Nanobody edits against a PqqD family protein

Target, a PqqD family protein from a Clostridiales bacterium (possibly one domain of it): MKIKKGFVLRKVGGENIVVPVGEMSKSFHGMIKLNETGGFLWNFFLKEQSEEEAVAALLGEYEVSREEAERDVERFAEILRSNAFAE

Starting nanobody: DVQLVESGGGLVQPGGSLRLSCAASGRISSSNPMGWFRQAPGKAREFVVAIDGDGRIYDAVSLEGRFTISRDNAKNTVYLQINSLRPEDTAVYYCASLRSYPHFVIMSAGNVEYWGQGTLVTVSS

The predicted pose of the binder on its target:
Amino acid sequence: MKIKKGFVLRKVGGENIVVPVGEMSKSFHGMIKLNETGGFLWNFFLKEQSEEEAVAALLGEYEVSREEAERDVERFAEILRSNAFAE
Amino acid sequence: DVQLVESGGGLVQPGGSLRLSCAASGRISSSNPMGWFRQAPGKAREFVVAIDGDGRIYDAVSLEGRFTISRDNAKNTVYLQINSLRPEDTAVYYCASLRSYPHFVIMSAGNVEYWGQGTLVTVSS
Repeated sequence: MKIKKGFVLRKVGGENIVVPVGEMSKSFHGMIKLNETGGFLWNFFLKEQSEEEAVAALLGEYEVSREEAERDVERFAEILRSNAFAE
Repeated sequence: DVQLVESGGGLVQPGGSLRLSCAASGRISSSNPMGWFRQAPGKAREFVVAIDGDGRIYDAVSLEGRFTISRDNAKNTVYLQINSLRPEDTAVYYCASLRSYPHFVIMSAGNVEYWGQGTLVTVSS
């Protein structure tokens, strides 16, 4: 899984905000707010990564259970796919 | 079932102000983000402004802060204050309830759970 080109993530007032640029701005007419964990996973998926690799990354960065990390990654990946944010 | 009913649209002169209301009927969680979208003739429906369950406000950068959302949970109503109106603000304005996800607030038409019927705002001298 890899996030499509054409998004810019910026911190605005301590929050992670993603906006479309270039060609993506023609197909996505909105913005995305991400919490801290969401921003971490977004940056992780800027390169081609598996969901298993993302779970391992969460466990290494945060004090969460494996079950929580698996659920978080599964939902995050599902949202990326359903909104066509990932290749 | 949930229904969103906008009111307050109309004809306004350039430089004027207008306040739109959106009354929600049915059960909408106070934690669900609420927002306003607009659609000018021949254009895609675009994000204007939203308020999340924590009361944080997100607006489209291109609108230069002229659009302010507020929420009255006791009345189950959301408001849009539009200031310094310009002819390019002419559009149908839609109230929206956004889907709530862990880690994400996606402020796009594709993430809307419930739409209002829309209210027309015309800015003309």

Both chains are numbered sequentially, without an antibody numbering scheme. The site centers on a target strand, Met31 to Leu34, beside a hydrophobic patch that includes Phe28 and the helix residues Phe76, Ile79 and Leu80. The binder's CDR3 runs along this strand, with His103, Val105 and Met107 making backbone hydrogen bonds to the target's Asn35, Lys33 and Met31. CDR2 meets the target's Glu15 and Ile17 on a neighboring strand.

All structures here, and all verdicts on whether binding rises, falls or holds, come from computation rather than measurement. Each mutant is compared with the current lead, initially the starting nanobody.

1. V105A shortens a CDR3 valine that packs against the target's Lys33 and hydrogen-bonds to its backbone. The edit is expected to reduce affinity and is dropped. Ala105 keeps the backbone bond but loses the packing, and the binder's Tyr58 and Met107 also lose contacts. Valine favors an extended backbone more than alanine does, so it may help hold this stretch in shape.

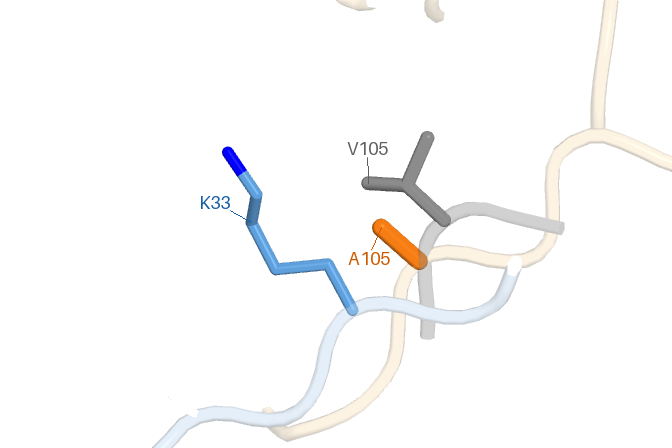
V105A beside the target's Lys33, with the old side chain gray, the new one orange and target residues blue. These views use one predicted model apiece and draw its polar contacts as dashes; a bond that most other predictions lack is treated as absent in the text.

2. Y58F+F104K changes both loops. In CDR2, Tyr58 hydrogen-bonds to the target's Glu15 and packs against Glu15, Ile17 and Lys33; in CDR3, Phe104 sits among the target's Ile32, Leu34, Phe76, Ile79 and Leu80. The pair is expected to reduce affinity sharply, and no reliable binding mode emerges. Placing a charge in that hydrophobic pocket is the likelier cause, though the missing hydroxyl may contribute.

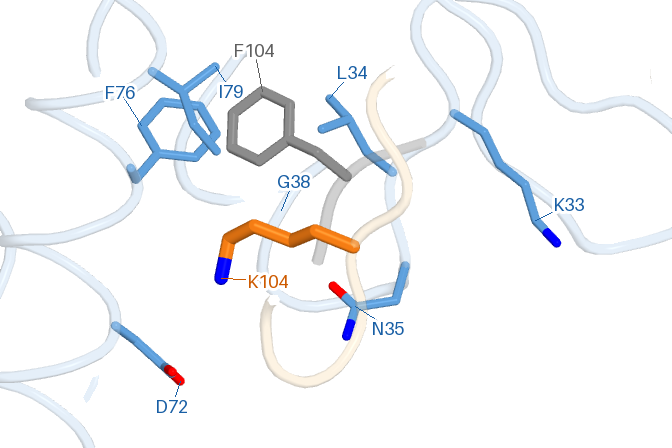
F104K with the target's Lys33, Leu34, Phe76 and Ile79 among the residues drawn.

3. R56H replaces a CDR2 arginine that forms a salt bridge with the target's Glu15 but lies near the like-charged Lys33. Affinity is expected to stay about the same, and the lead stands. His56 only grazes those residues, so the lost attraction and the relieved repulsion may roughly cancel.

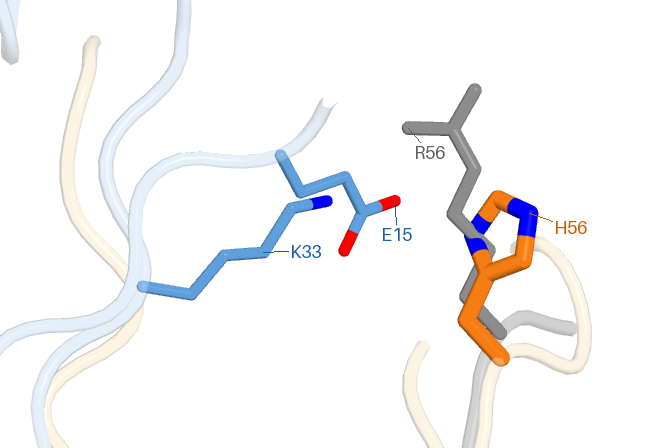
R56H near the target's Glu15 and Lys33.

4. Y58F+I106Y removes the hydroxyl from the tyrosine bonded to the target's Glu15 and enlarges an isoleucine resting on the target's Phe28, Ile32 and Phe85. This mutant is expected to reduce affinity greatly and cannot be placed on the target with confidence. Tyrosine may fit poorly in the isoleucine's space, but the two edits cannot be separated here.

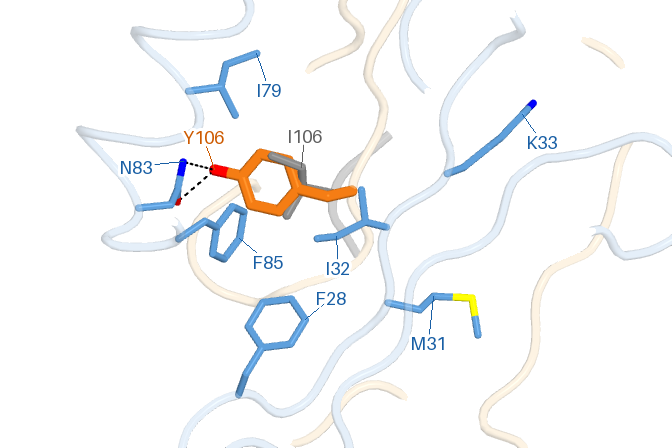
I106Y among target residues including Phe28, Ile32 and Phe85.

5. Y58S+F104Y strips the ring that lies against the target's Glu15, Ile17 and Lys33, and adds a hydroxyl to the phenylalanine in the pocket. Together they are expected to reduce affinity. Ser58 makes only glancing contact. Tyr104 hydrogen-bonds to the backbone of the target's Arg75 and keeps Phe76 and Ile79, but gives up Ile32, Leu34 and Leu80. The new bond apparently does not repay the packing lost at both positions.

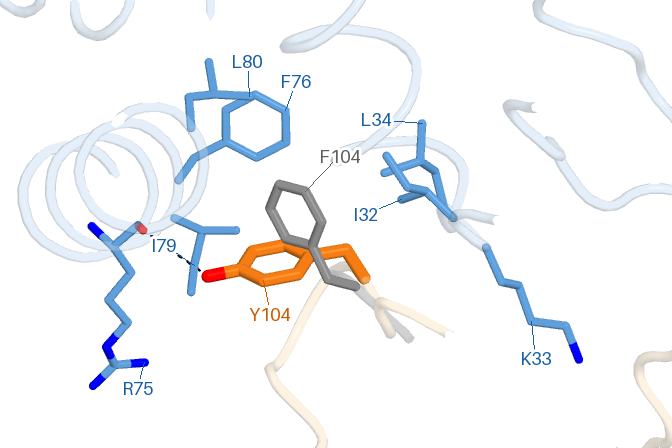
F104Y with the target's Ile32, Leu34, Arg75, Phe76, Ile79 and Leu80.

6. M107Q swaps a methionine that bonds to the backbone of the target's Met31 and packs against Met31, Ile32 and Lys33. On its own, this edit is expected to reduce affinity severely, leaving no dependable model of the complex. Glutamine is similar in length, so its polarity is the probable fault: an amide is a poor partner for methionine and the hydrocarbon stem of lysine.

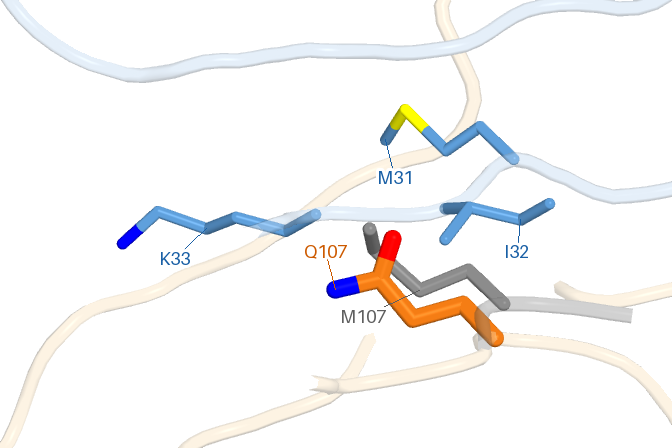
M107Q beside the target's Met31, Ile32 and Lys33.

7. Y101W+P102L alters a tyrosine packed on the target's Ile79 and a proline that just brushes Arg75 and Ile79. The expected affinity is essentially unchanged, and neither edit is kept. Trp101 still lies on Ile79, while Leu102 gains a backbone hydrogen bond to the target's Asn35. This end of CDR3 seems to accommodate larger hydrophobic residues without rewarding them.

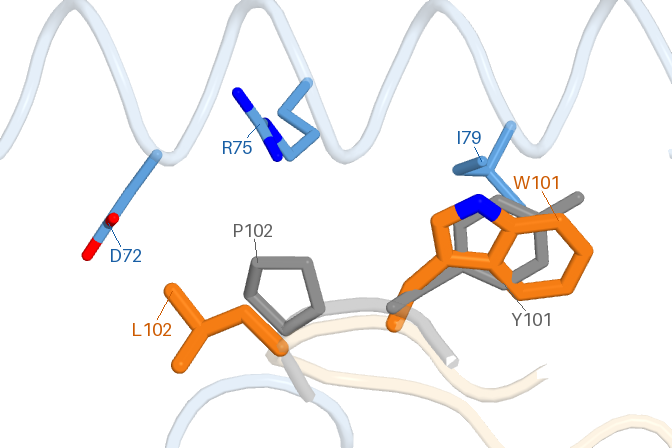
Y101W+P102L near the target's Asp72, Arg75 and Ile79.

8. F104I puts a branched aliphatic side chain in place of the ring held by the target's Ile32, Leu34, Phe76, Ile79 and Leu80. It is expected to enhance affinity and becomes the current lead. Ile104 keeps these partners except Leu80, and neighboring binder residues lose some packing, so the contacts do not explain the gain. Isoleucine may fit the pocket more comfortably or better support the extended backbone.

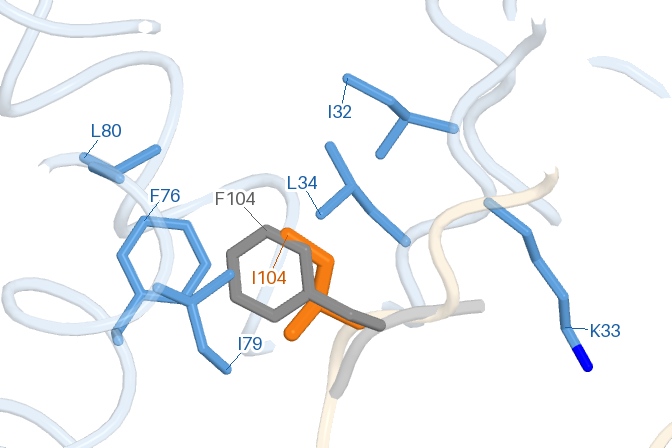
F104I among the target's Ile32, Leu34, Phe76, Ile79 and Leu80.

9. G53W+I104F enlarges a CDR2 glycine with no lasting target contact and replaces the isoleucine that touches the target's Ile32, Leu34, Phe76 and Ile79. The combination is expected to reduce affinity, so Ile104 stays. Trp53 finds no steady partner, while Phe104 reaches Leu80 again. Undoing the previous gain could account for the result, although a cost from the tryptophan is not excluded.

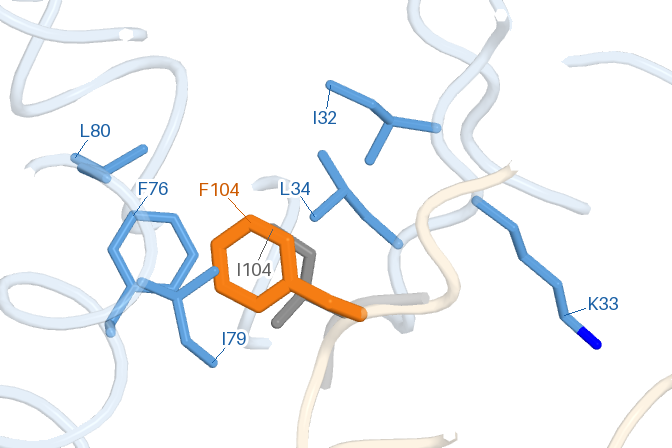
I104F with the target's Ile32, Leu34, Phe76, Ile79 and Leu80.

10. G110S adds a small polar side chain at a CDR3 position with no consistent target contact. Little change in affinity is expected, and the edit is left out. Ser110 hydrogen-bonds to the target's Asn83, but such a bond at the rim probably gains little over bonding to water.

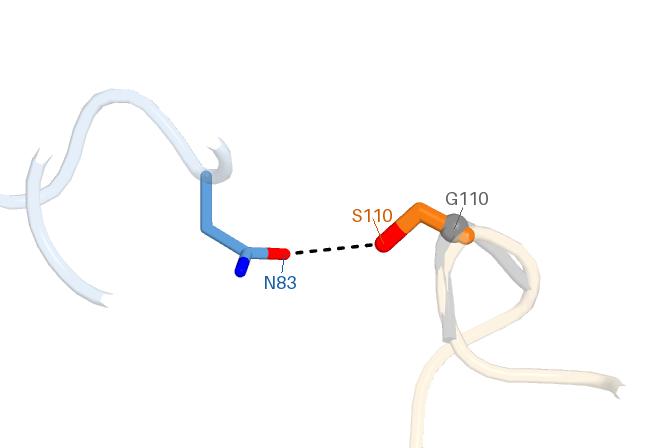
G110S beside the target's Asn83.

11. P33F+M107F replaces the binder's Pro33, a CDR1 residue without steady target contact, and the methionine now packed on the target's Met31 and Lys33. The pair is expected to enhance affinity, and both edits join the current lead. The binder's Phe33 packs on the target's Lys33, while Phe107 preserves the methionine's packing and backbone bond. The binder's Asp52 loses both a salt bridge to that lysine and an unfavorable approach to the target's Glu15. More nonpolar cover over the strand may help, but neither edit can be credited alone.

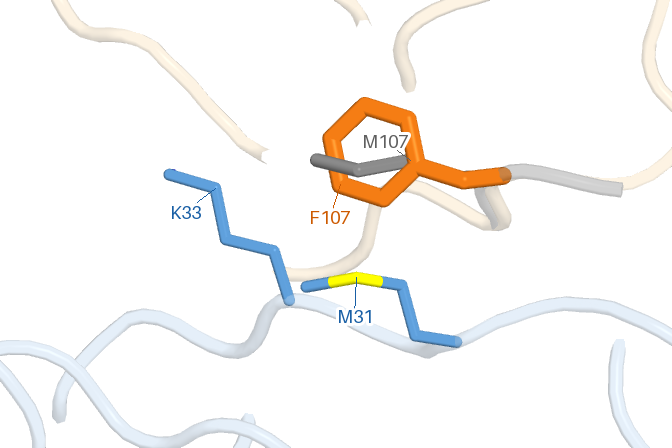
M107F beside the target's Met31 and Lys33.

12. P102E+S108G changes a proline that now packs on the target's Arg75 and a serine that packs on the target's Phe28. This mutant is expected to enhance affinity and takes over as the current lead. Glu102 makes a backbone hydrogen bond to the target's Asn35, yet sits near the like-charged Asp72, and Gly108 hardly reaches Phe28. Leu102 made the same bond without benefit, so the contacts offer no clear explanation. Added backbone freedom may let CDR3 settle better.

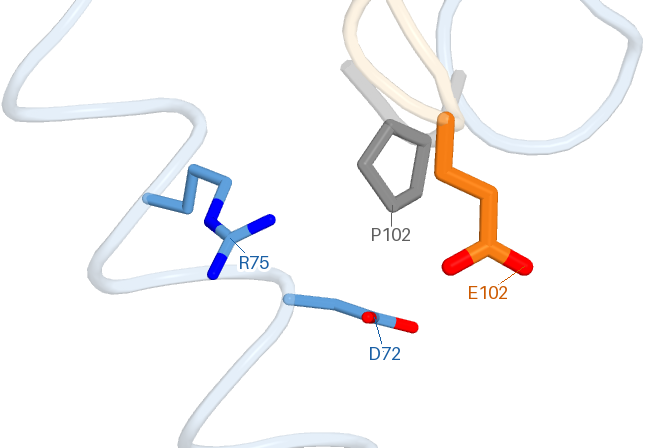
P102E near the target's Asp72 and Arg75.

13. Y101E+V105P replaces the tyrosine on the target's Ile79 and the valine paired with the backbone of the target's Lys33. A steep reduction in affinity is expected, with no convincing bound arrangement. Proline lacks the backbone NH used in strand pairing, and glutamate is a poor match for isoleucine, so either could be responsible.

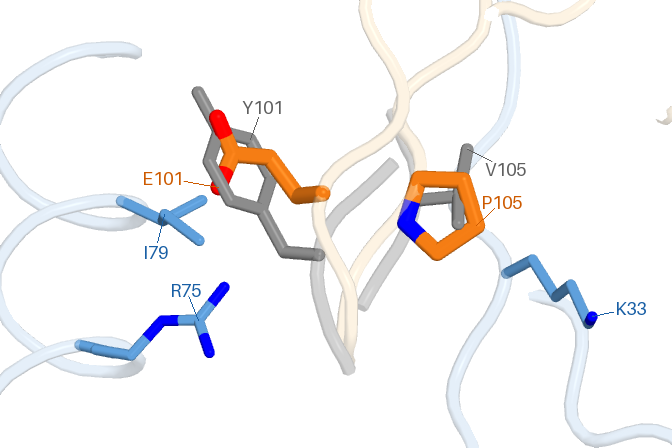
Y101E+V105P with the target's Lys33, Arg75 and Ile79.

14. F107N+G108I exchanges the ring on the target's Met31 and Lys33 for a small amide, and adds bulk to the glycine skimming the target's Phe28. The edits are expected to reduce affinity drastically, and the binder's position becomes uncertain. The result echoes M107Q and suggests that position 107 needs a nonpolar side chain, though Ile108 could also crowd the loop.

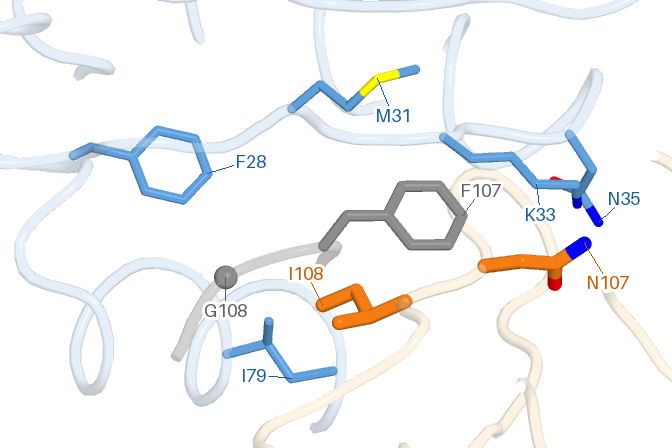
F107N+G108I laid onto the earlier design's pose, with target residues including Phe28, Met31 and Lys33.

15. Y58R+V105P replaces the tyrosine spanning the target's Glu15, Ile17 and Lys33, along with the valine bonded to the Lys33 backbone. Affinity is expected to fall steeply, and no trustworthy complex is predicted. Both Pro105 mutants behave this way, which points to disrupted strand pairing without clearing Arg58.

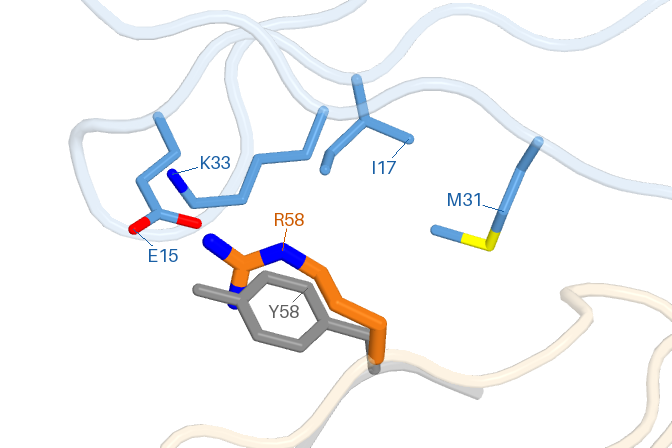
Y58R laid onto the earlier design's pose, with the target's Glu15, Ile17, Met31 and Lys33.

16. Y58R+Y101K puts positive charges in place of two tyrosines, one bonded to the target's Glu15 and the other packed on its Ile79. The pair is expected to reduce affinity greatly. Arg58 forms a salt bridge with Glu15, but the binder's Arg56 loses its own. Arg58 also packs on the target's Met31 and like-charged Lys33 while leaving Ile17, and Lys101 makes no lasting contact. Trading aromatic packing for charge probably costs more than it returns.

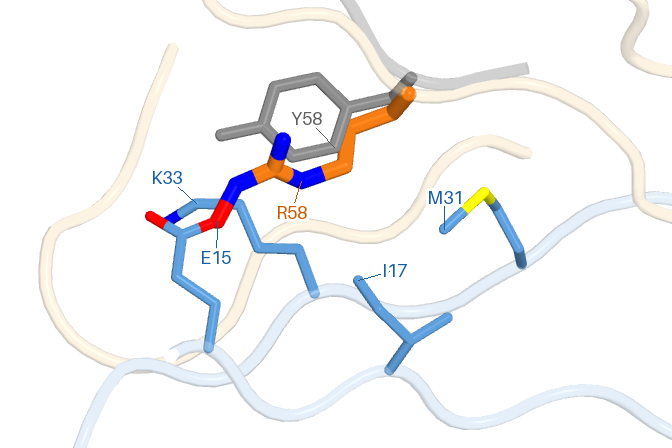
Y58R with the target's Glu15, Ile17, Met31 and Lys33.

17. I106Y changes an isoleucine that now touches the target's Phe28, Ile32, Ile79, Asn83 and Phe85. This single edit is expected to reduce affinity by a wide margin. Tyr106 keeps Phe28, Asn83 and Phe85 but loses Ile32 and Ile79, suggesting that the ring cannot seat as deeply. It could therefore explain much of the loss in mutant 4.

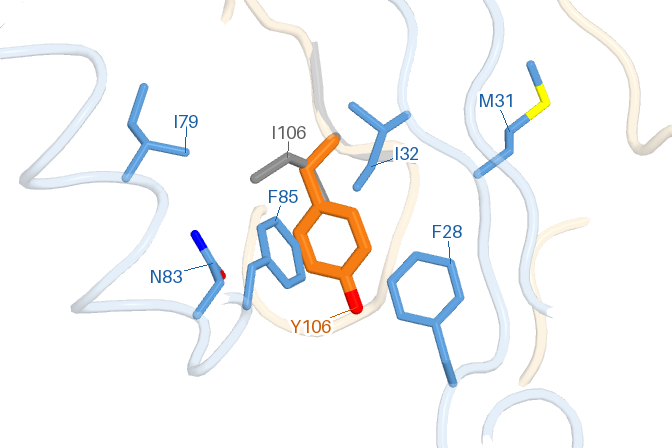
I106Y among target residues including Phe28, Ile32, Ile79, Asn83 and Phe85.

18. I104F+V105A replaces the isoleucine held by the target's Ile32, Leu34, Phe76 and Ile79, plus the valine paired with its Lys33. Expected affinity is greatly reduced, and the lead stands. Phe104 misses Ile32, while Ala105 retains the backbone bond. That small contact change hardly explains the drop, but losing two adjacent beta-branched residues may loosen the paired segment.

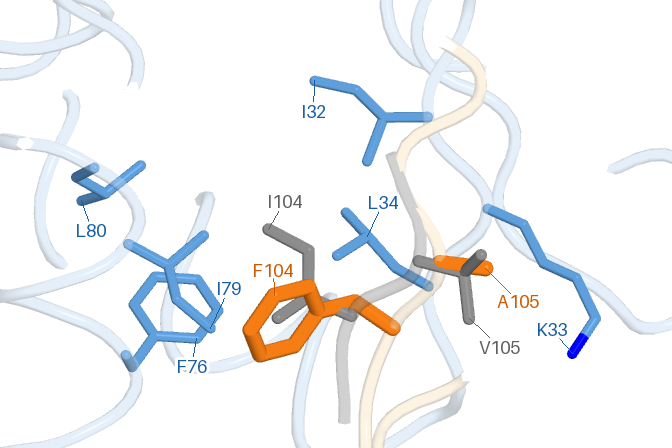
I104F+V105A with target residues including Ile32, Lys33, Leu34, Phe76 and Ile79.

The best design overall is mutant 12, which carries P33F+P102E+F104I+M107F+S108G. It is expected to enhance affinity greatly over the starting nanobody, and its interface is modelled with confidence.

Final sequence: DVQLVESGGGLVQPGGSLRLSCAASGRISSSNFMGWFRQAPGKAREFVVAIDGDGRIYDAVSLEGRFTISRDNAKNTVYLQINSLRPEDTAVYYCASLRSYEHIVIFGAGNVEYWGQGTLVTVSS

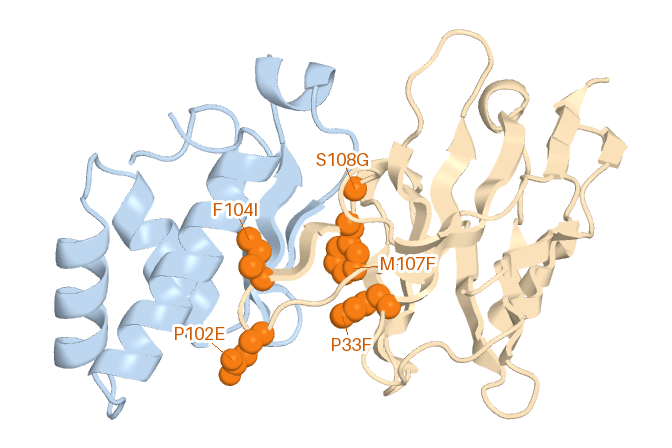
The whole final complex, with the target pale blue, the binder pale orange and side chains that differ from the start as orange spheres.

The predictions favor a CDR3 that pairs with the target's strand through binder positions 103, 105 and 107, with His103 also bonding to the target's Asn35 and Asp72. On the side facing the target's hydrophobic patch, they favor isoleucine at both 104 and 106. On the other side, they favor valine at 105 and a large nonpolar residue at 107, phenylalanine or methionine, over the target's Met31 and Lys33. Tyr58 and an aromatic residue at 101 are worth keeping, although neither position was changed alone. The binder's Phe33, Glu102 and Gly108 are supported only as parts of pairs, while positions 56 and 110 tolerate the edits tried.

The predictions argue against tyrosine at 106, alanine at 105 and a polar amide at 107. With less certainty, because the edits came in pairs, they also disfavor proline at 105, lysine or tyrosine at 104, and charges at 58 or 101. Extra hydrogen bonds at the rim bring little predicted benefit compared with well-fitted nonpolar side chains along the paired strand.